Designing an antibody Fv against a bacterial PRC-barrel domain-containing protein

Target sequence: MRFCEFQDKEVINACDCCKLGYVVDLIIDECSGCIEAVIVPKCGKFCGLFSDGSEYVIPFKCIKRIGPDIILVEIHEER

Starting Fv, with heavy (HC) and light (LC) chains each numbered sequentially: VH: QVQLQQSGPELVKPGASVKISCKASGYTFTDHPYNWVKQRPGQGLEWIGRINPKNGTINYSEKFKGKATLTADKSSSTAYMHLSSLTSVDSAVYFCARDLVIRGPGVRMGYWGQGTSVTVSS VL: DILLTQSPAILSVSPGERVSLSCRASQSVGYALHWYQQRTNGSPRPLIKYKSILNSGIPSRFSGSGSGTDFTLNINSVESEDIADYFCQQADDYPLTFGAGTKLELK

A model of the two together, with the target as the first chain:
């Protein structure tokens, strides 16, 4: 799977069924080359038009399923 | 546009208390946690604690338990920090800062208030 | 608590120089290492997130690198507006901690 194909999938949080948006960036471990997390920017009230730099940071282990149109993740309110 | 407006400077005597306000505007107040950070003149930054107004969760630095109390008022979109039993080491600038990370690890303070100077004079 | 040690404490440079600021953690902080810029009498400004990712609006002359316990902030051509204090911050574990900072000044 190419990264551009990965970025075209909508990220959905299984915990509350919220649509989080689309992946725009990765956090990579330079030693292993493994993806540690993906970054999903918060869409403003209208996707892409109003951004205050807020984001979801999703550890790669929290990705539960990568489907043809969606990425299903599990993330919780941080303590 | 995101703004955090803090209350004005405080000059107080030892043993007094202060309550610093941090009024949020330009976004939904409860969507983001708020951090409080201390900076003494010519010194670095010390994290005091973090409050999430959505679920009421609060994390304190151990150094500031019993010194600082964090609260949030959803109706006024304002976070508060109460500092008690003030001494000269409490003289500092105090910042509130909003997280940029909505969910996930790695607390990152993206928007900062202008700071509130607290001076404890003997 | 995770101690962040920044070096040097003060760095004097001429405009156009390439500089590197160090931040060492007392234990691994994974990818949860951020950098802030603070000008005199200003509030901290987010600079680098997650070791190496530039925050929005940050000039490309800034870059970050590192992993584990050793992190570096680079400025590939210092400009006069870059005169400030620079702090690293870890968010791997509570309490959140900051380095003592590096003061960047002009010669």
């Amino acid at each position: 799977m190419r990264f551009c194909e990965f970025q075209d999938k909508e990220v959905i949080n299984a915990c509350d069924c919220c649509k989080l948006g689309y992946v725009v960036d990765l956090i990579i471990d330079e030693c292993s080359g493994c993806i540690e997390a993906v970054i999903v920017p918060k869409c403003g009230k209208f996707c892409g038009l109003f951004s205050d730099g807020s984001e979801y940071v999703i550890p790669f282990k929290c990705i539960k399923r990568i489907g043809p149109d969606i990425i299903l993740v599990e993330i919780h309110e941080e303590r | 546009q995101v703004q955090l407006q803090q209350s004005g400077p405080e000059l107080v005597k030892p043993g007094a208390s202060v309550k610093i306000s941090c009024k949020a505007s330009g976004y939904t107040f409860t969507d983001h946690p708020y951090n409080w950070v201390k900076q003494r003149p010519g010194q670095g930054l010390e994290w005091i604690g973090r409050i999430n107004p959505k679920n009421g969760t609060i994390n304190y630095s151990e150094k500031f338990k019993g010194k600082a109390t964090l609260t949030a008022d959803k109706s006024s979109s304002t976070a508060y920090m109460h500092l008690s039993s003030l001494t000269s080491v409490d003289s500092a600038v105090y910042f509130c800062a909003r997280d940029l990370v909505i969910r996930g690890p790695g607390v990152r303070m993206g928007y900062w208030g202008q700071g509130t100077s607290v001076t404890v004079s003997s | 608590d995770i101690l962040l040690t920044q070096s040097p404490a003060i760095l004097s440079v001429s405009p156009g120089e390439r500089v590197s600021l160090s931040c060492r953690a007392s234990q691994s902080v994974g990818y949860a290492l951020h950098w802030y810029q603070q000008r005199t009498n200003g509030s901290p400004r987010p600079l680098i997130k997650y070791k190496s990712i530039l925050n929005s609006g940050i000039p490309s002359r800034f870059s970050g690198s590192g992993s584990g316990t050793d992190f570096t902030l680079n400025i590939n051509s210092v400009e006069s507006e870059d005169i400030a204090d620079y702090f690293c911050q870890q968010a791997d574990d509570y309490p959140l901690t900051f380095g003592a900072g590096t003061k960047l000044e002009l010669k």

The structures and binding effects described here, however plausible, are computed rather than measured.

Q: What is the expected binding outcome of HC threonine 57 to asparagine with LC isoleucine 53 to lysine?

A: Probably unchanged binding. LC Lys53 turns a glancing contact in CDR-L2 into a salt bridge with target Asp25, a hydrogen bond to the Leu26 backbone and packing on Ile27 and Ile39. HC Asn57 grazes target Glu78 instead of Arg79. The contacts don't explain the tie, and the starting design remains the current lead.

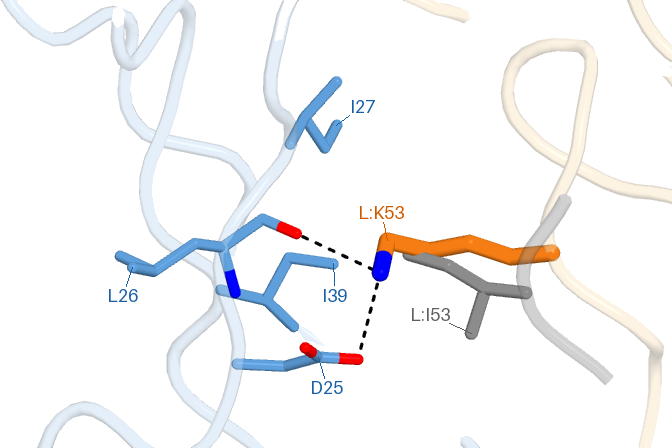
LC isoleucine 53 to lysine beside target Asp25, Leu26, Ile27 and Ile39, with the old side chain gray, the new one orange and the target blue. Each close-up shows one of several predicted models, with close polar atoms joined by dashes; only those that persist from model to model count as bonds in the text.

Q: How does HC aspartate 31 to serine with LC isoleucine 53 to valine look for binding?

A: Poor; predicted binding deteriorates. LC Val53 packs on target Ile39, but neutral HC Ser31 loses the aspartate's salt bridge to target Lys42. That loss may outweigh the contacts gained elsewhere.

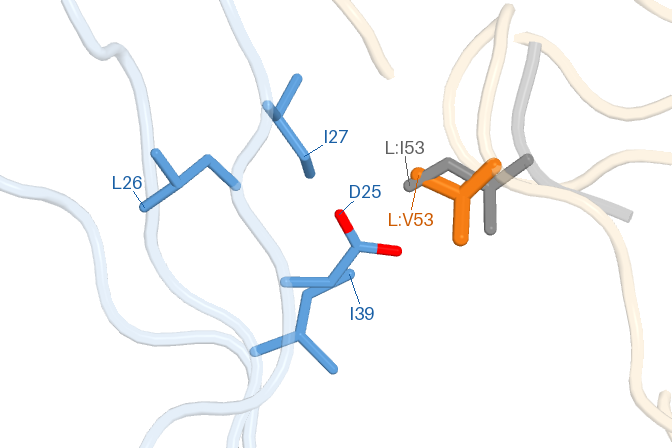
LC isoleucine 53 to valine near target Asp25, Leu26, Ile27 and Ile39.

Q: Is complex formation favoured or disfavoured by HC isoleucine 102 to threonine with LC serine 52 to lysine?

A: Strongly disfavoured in the prediction, with no reliable bound structure. HC Ile102, in CDR-H3, lies against target Lys42, Ser54, Glu55 and Tyr56, and a smaller, polar threonine may fill that space badly. LC Ser52 has no lasting contact to lose, though the added charge could matter.

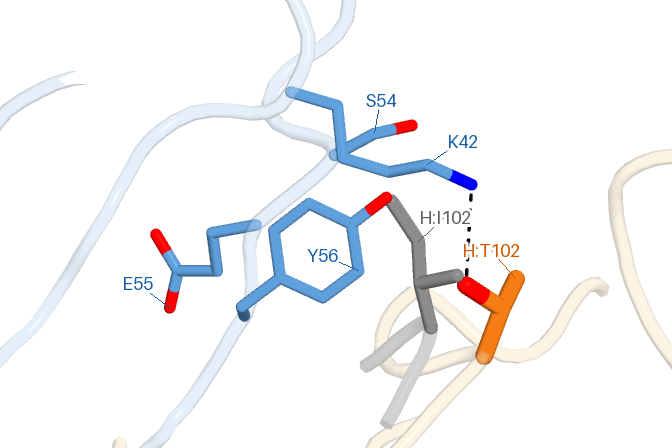
HC isoleucine 102 to threonine among target Lys42, Ser54, Glu55 and Tyr56.

Q: What is the expected outcome of HC arginine 50 to glutamine, HC arginine 98 to tyrosine and LC lysine 49 to isoleucine?

A: Probably much diminished binding, and the complex cannot be modelled with confidence. HC Arg50 is peripheral, but HC Arg98 pairs with target Asp52 and LC Lys49 with target Glu55. Removing positive charge from opposite this acidic stretch is the likely cost.

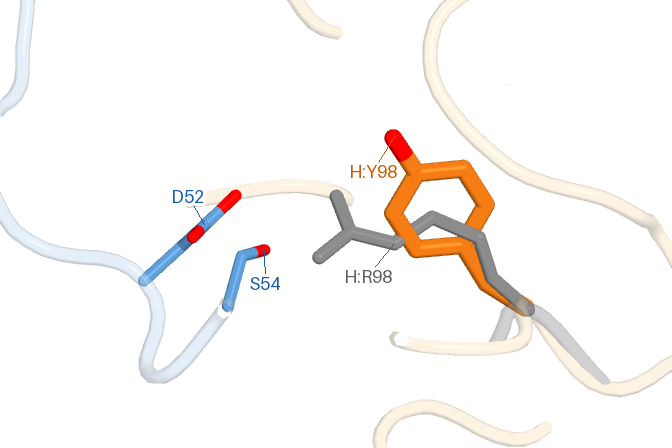
HC arginine 98 to tyrosine, overlaid on the earlier pose, near target Asp52 and Ser54.

Q: How do HC asparagine 59 to tyrosine, LC tyrosine 50 to threonine and LC tyrosine 94 to leucine look for binding?

A: Very poor; predicted binding falls sharply, leaving no dependable pose. In the current lead, LC Tyr50 covers target Ile27 and Val57, while LC Tyr94 rests on target Arg79, which HC Asn59 only brushes. Losing either aromatic ring could be responsible.

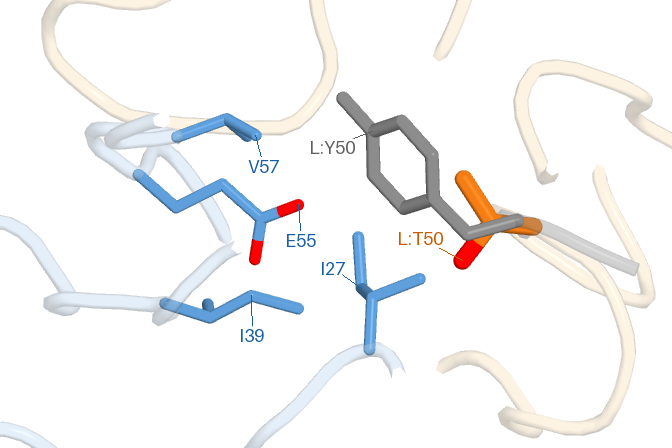
LC tyrosine 50 to threonine, overlaid on the earlier pose, near target Ile27, Ile39, Glu55 and Val57.

Q: Is complex formation favoured or disfavoured by HC isoleucine 102 to leucine with LC tyrosine 31 to phenylalanine?

A: Neither; predicted formation is about the same. HC Leu102 keeps the isoleucine's packing and its backbone hydrogen bond to target Glu55. LC Phe31 retains target Ile27, Glu36 and Ala37 and adds Val57. Both mutations preserve hydrophobic bulk, which may be what counts.

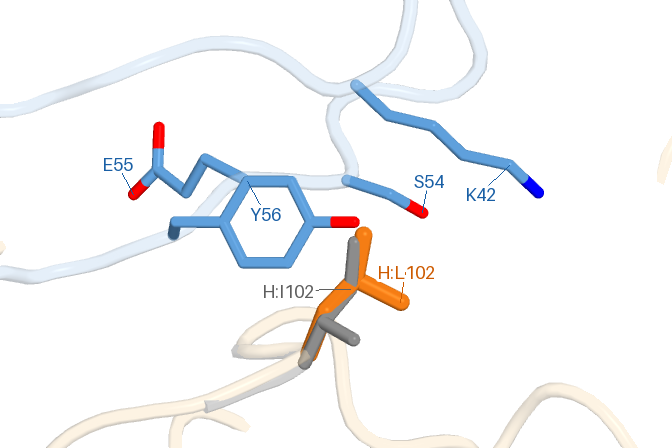
HC isoleucine 102 to leucine among target Lys42, Ser54, Glu55 and Tyr56.

Q: What is the expected binding outcome of HC leucine 100 to arginine?

A: Probably diminished binding, with the pose uncertain. HC Leu100 sits against target Gly53 and bonds backbone to backbone with Glu55. Despite the acids nearby, a long, charged arginine may not fit there.

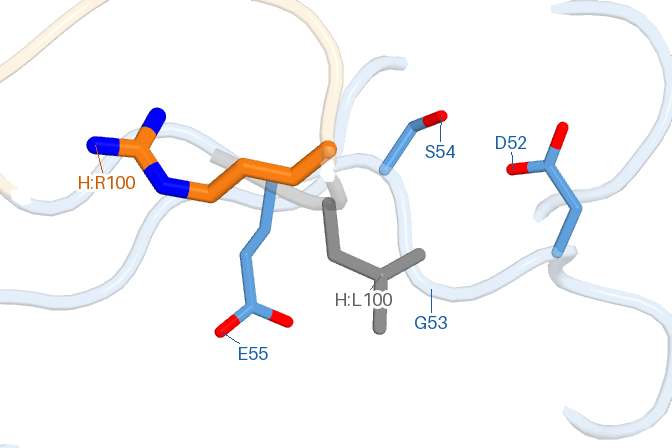
HC leucine 100 to arginine near target Asp52, Gly53, Ser54 and Glu55.

Q: How do HC leucine 100 to glycine, HC proline 105 to valine and LC tyrosine 31 to phenylalanine look for binding?

A: Unremarkable, with predicted binding little changed. HC Gly100 gives up packing on target Gly53 but keeps the backbone bond to Glu55. HC Val105 trades packing on target Val57 for a backbone hydrogen bond to it, and LC Phe31 again reaches Val57. Gains and losses may cancel.

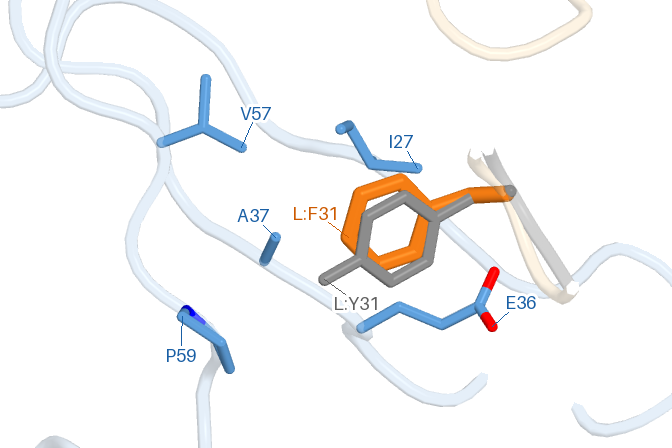
LC tyrosine 31 to phenylalanine near target Ile27, Glu36, Ala37, Val57 and Pro59.

Q: Is complex formation favoured or disfavoured by HC proline 105 to lysine with LC tyrosine 50 to lysine?

A: Heavily disfavoured, according to the prediction, and no convincing complex emerges. HC Pro105 lies on target Val57 and Pro59, and LC Tyr50 on Ile27 and Val57. This nonpolar patch probably accommodates charged lysines badly.

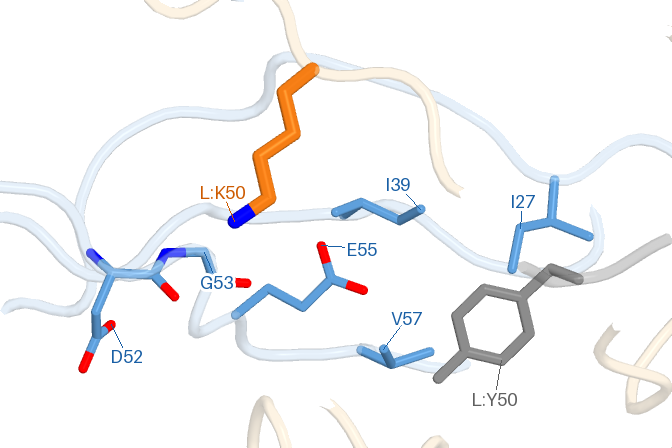
LC tyrosine 50 to lysine, overlaid on the earlier pose, near target Ile27, Ile39, Glu55 and Val57.

Q: What is the expected outcome of HC threonine 57 to tyrosine, HC leucine 100 to asparagine and HC valine 101 to asparagine?

A: Probably unchanged binding. HC Tyr57 packs on target Arg79, while HC Asn101 loosens the valine's hold on target Val57. HC Asn100 keeps the leucine's contacts, suggesting that this position needs its backbone bond more than a hydrophobic side chain.

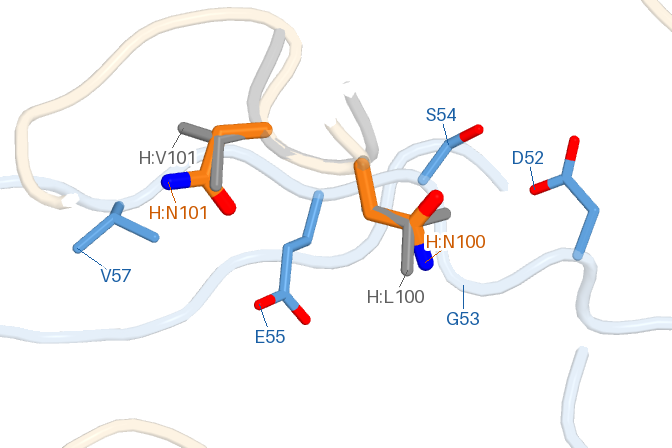
HC leucine 100 and valine 101, both to asparagine, near target Gly53, Glu55 and Val57.

Q: How do HC histidine 32 to asparagine, HC threonine 57 to asparagine and HC isoleucine 102 to leucine look for binding?

A: Promising: predicted binding improves, and this design becomes the current lead. In CDR-H1, HC Asn32 hydrogen-bonds to target Ser54, which the histidine only skimmed, and HC Tyr27 newly engages target Phe50 and Ser51. HC Asn57 stays peripheral, and HC Leu102 keeps most of the old packing. Both appeared in neutral designs, which points toward HC Asn32 without isolating it.

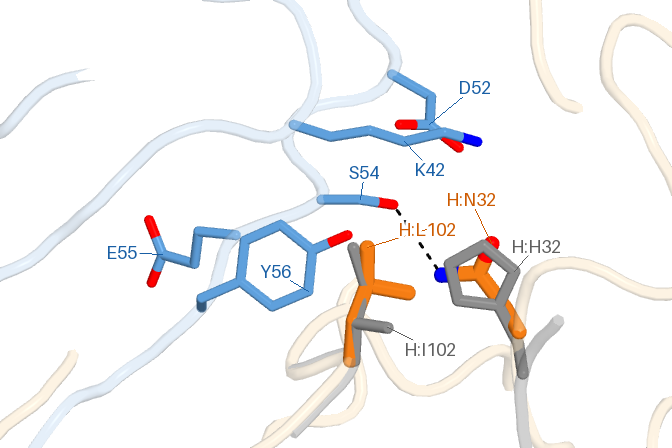
HC isoleucine 102 to leucine and histidine 32 to asparagine near target Lys42, Ser54, Glu55 and Tyr56.

Q: Is complex formation favoured or disfavoured by HC asparagine 32 to phenylalanine, LC tyrosine 31 to phenylalanine and LC lysine 51 to serine?

A: Predicted to be disfavoured. HC Phe32 packs on target Ser54 without the hydrogen bond, and HC Tyr27 lets go of Phe50 and Ser51. LC Ser51 loses the salt bridge to target Glu36. These losses seem likelier causes than LC Phe31, which slips off target Ala37 but was tolerated earlier.

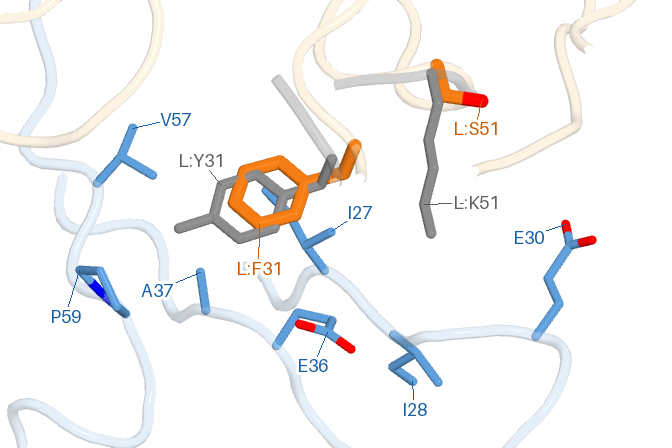
LC tyrosine 31 to phenylalanine and lysine 51 to serine near target Ile27, Glu36 and Ala37.

Q: What is the expected binding outcome of LC isoleucine 53 to lysine alone?

A: Probably improved binding, so it joins the current lead. Where isoleucine made only slight contact, lysine lays its hydrocarbon stem on target Ile27 and Ile39 and offers its amine to Asp25 and the Leu26 backbone. The first design made these contacts without benefit, so their value may depend on the HC mutations now present.

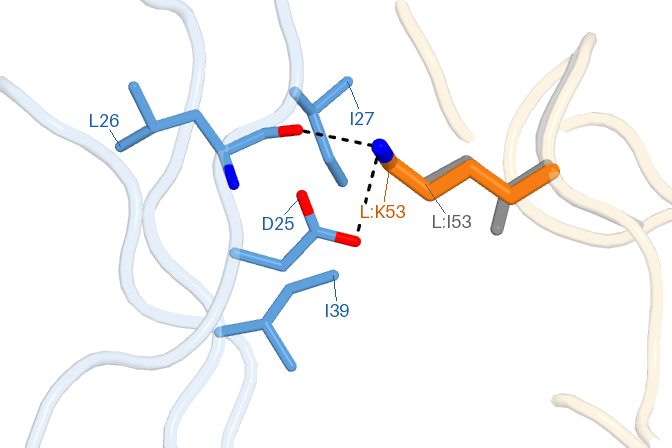
LC isoleucine 53 to lysine beside target Asp25, Leu26, Ile27 and Ile39.

Q: How do HC asparagine 52 to lysine, HC arginine 103 to tyrosine and HC arginine 108 to lysine look for binding?

A: Poor; modelled binding weakens. HC Tyr103 keeps the backbone bond to target Val57 but loses the salt bridge to Asp16 and packing on Tyr56. HC Lys52 forfeits a hydrogen bond to target Glu78. HC Lys108 still pairs with target Glu55, making it the least likely cause.

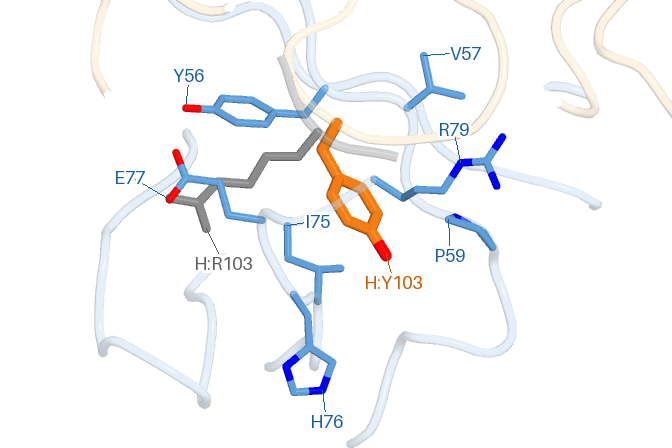
HC arginine 103 to tyrosine near target Tyr56, Val57, Ile75 and His76.

Q: Is complex formation favoured or disfavoured by LC glycine 30 to lysine with LC lysine 53 to valine?

A: Disfavoured in the prediction. LC Lys30 finds no stable partner where glycine grazed target Glu36. Short, uncharged LC Val53 loses all the lysine's contacts, and LC Lys49 parts from target Glu55. Giving up the Asp25 salt bridge plausibly contributes.

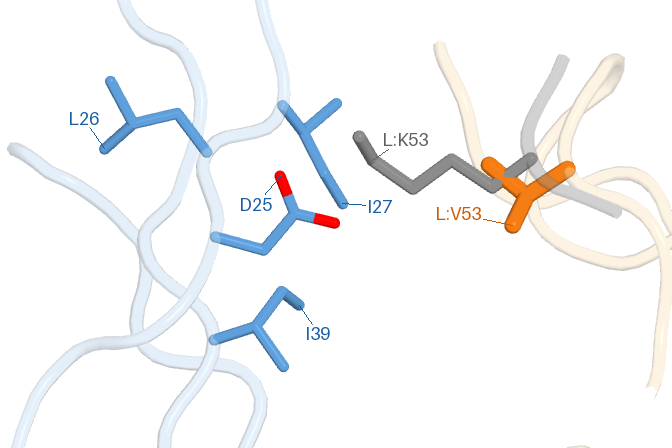
LC lysine 53 to valine near target Asp25, Leu26, Ile27 and Ile39.

Q: What is the expected outcome of HC asparagine 57 to leucine with LC tyrosine 31 to tryptophan?

A: Probably unchanged binding. HC Leu57 leaves target Glu78 and brushes Arg79. LC Trp31 covers the same target residues as tyrosine, so the larger ring appears to add little.

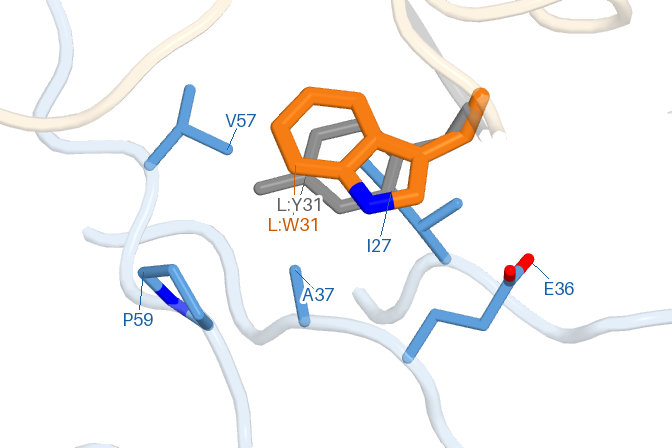
LC tyrosine 31 to tryptophan near target Ile27, Glu36, Ala37 and Val57.

Q: How does HC proline 105 to valine with HC valine 107 to isoleucine look for binding?

A: Promising: predicted binding strengthens, and both mutations enter the current lead. Unlike proline, HC Val105 has a backbone NH to donate, and it bonds to target Val57 while still packing on Pro59. HC position 107 has no steady contact before or after, but might shape the loop, so neither mutation gets sole credit.

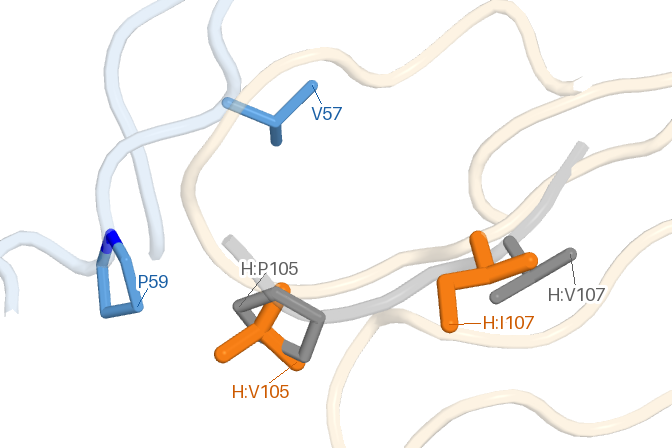
HC proline 105 to valine and valine 107 to isoleucine, with target Val57 and Pro59.

Q: Is complex formation favoured or disfavoured by LC tyrosine 31 to phenylalanine alone?

A: Neither; predicted formation is essentially unaffected, and the tyrosine stays. Both rings pack on target Ile27, Glu36, Ala37 and Val57, so the hydroxyl seems dispensable.

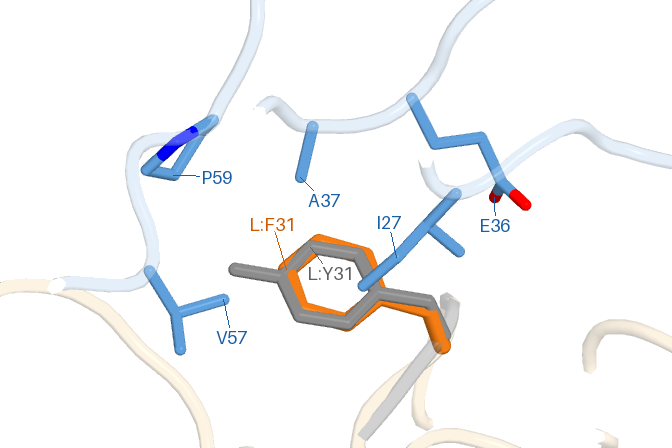
LC tyrosine 31 to phenylalanine near target Ile27, Glu36, Ala37 and Val57.

The best design carries HC Asn32, Asn57, Leu102, Val105 and Ile107 with LC Lys53, and is predicted to bind far better than the start, through a confidently modelled interface.

Final sequence: VH: QVQLQQSGPELVKPGASVKISCKASGYTFTDNPYNWVKQRPGQGLEWIGRINPKNGNINYSEKFKGKATLTADKSSSTAYMHLSSLTSVDSAVYFCARDLVLRGVGIRMGYWGQGTSVTVSS VL: DILLTQSPAILSVSPGERVSLSCRASQSVGYALHWYQQRTNGSPRPLIKYKSKLNSGIPSRFSGSGSGTDFTLNINSVESEDIADYFCQQADDYPLTFGAGTKLELK

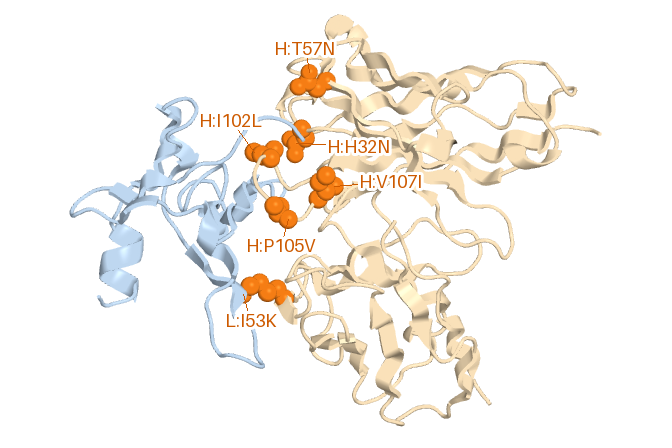
The whole final complex, with the target pale blue, the binder pale orange and side chains that differ from the start as orange spheres.

Q: What does this target want from a binder?

A: The predictions favour a CDR-H3 whose backbone pairs with the target strand at Glu55 and Val57, through HC positions 100, 102, 103 and 105. Leucine or isoleucine suits HC 102, and valine suits HC 105. Aromatic rings at LC 31 and 50 cover target Ile27 and Val57, while HC Asn32 and Tyr27 hold the target's Phe50 to Ser54 stretch.

Around this core, they favour matched charges: HC Arg98 for target Asp52, HC Arg103 for Asp16, HC Arg108 and LC Lys49 for Glu55, LC Lys51 for Glu36, LC Lys53 for Asp25, and HC Asp31 for Lys42. HC 57 is permissive. Although most losses involve combined mutations, the predictions argue against breaking these pairs, shrinking HC 102 to threonine, replacing LC Tyr50 with a small or charged residue, or placing a long positive side chain at HC 100 or 105.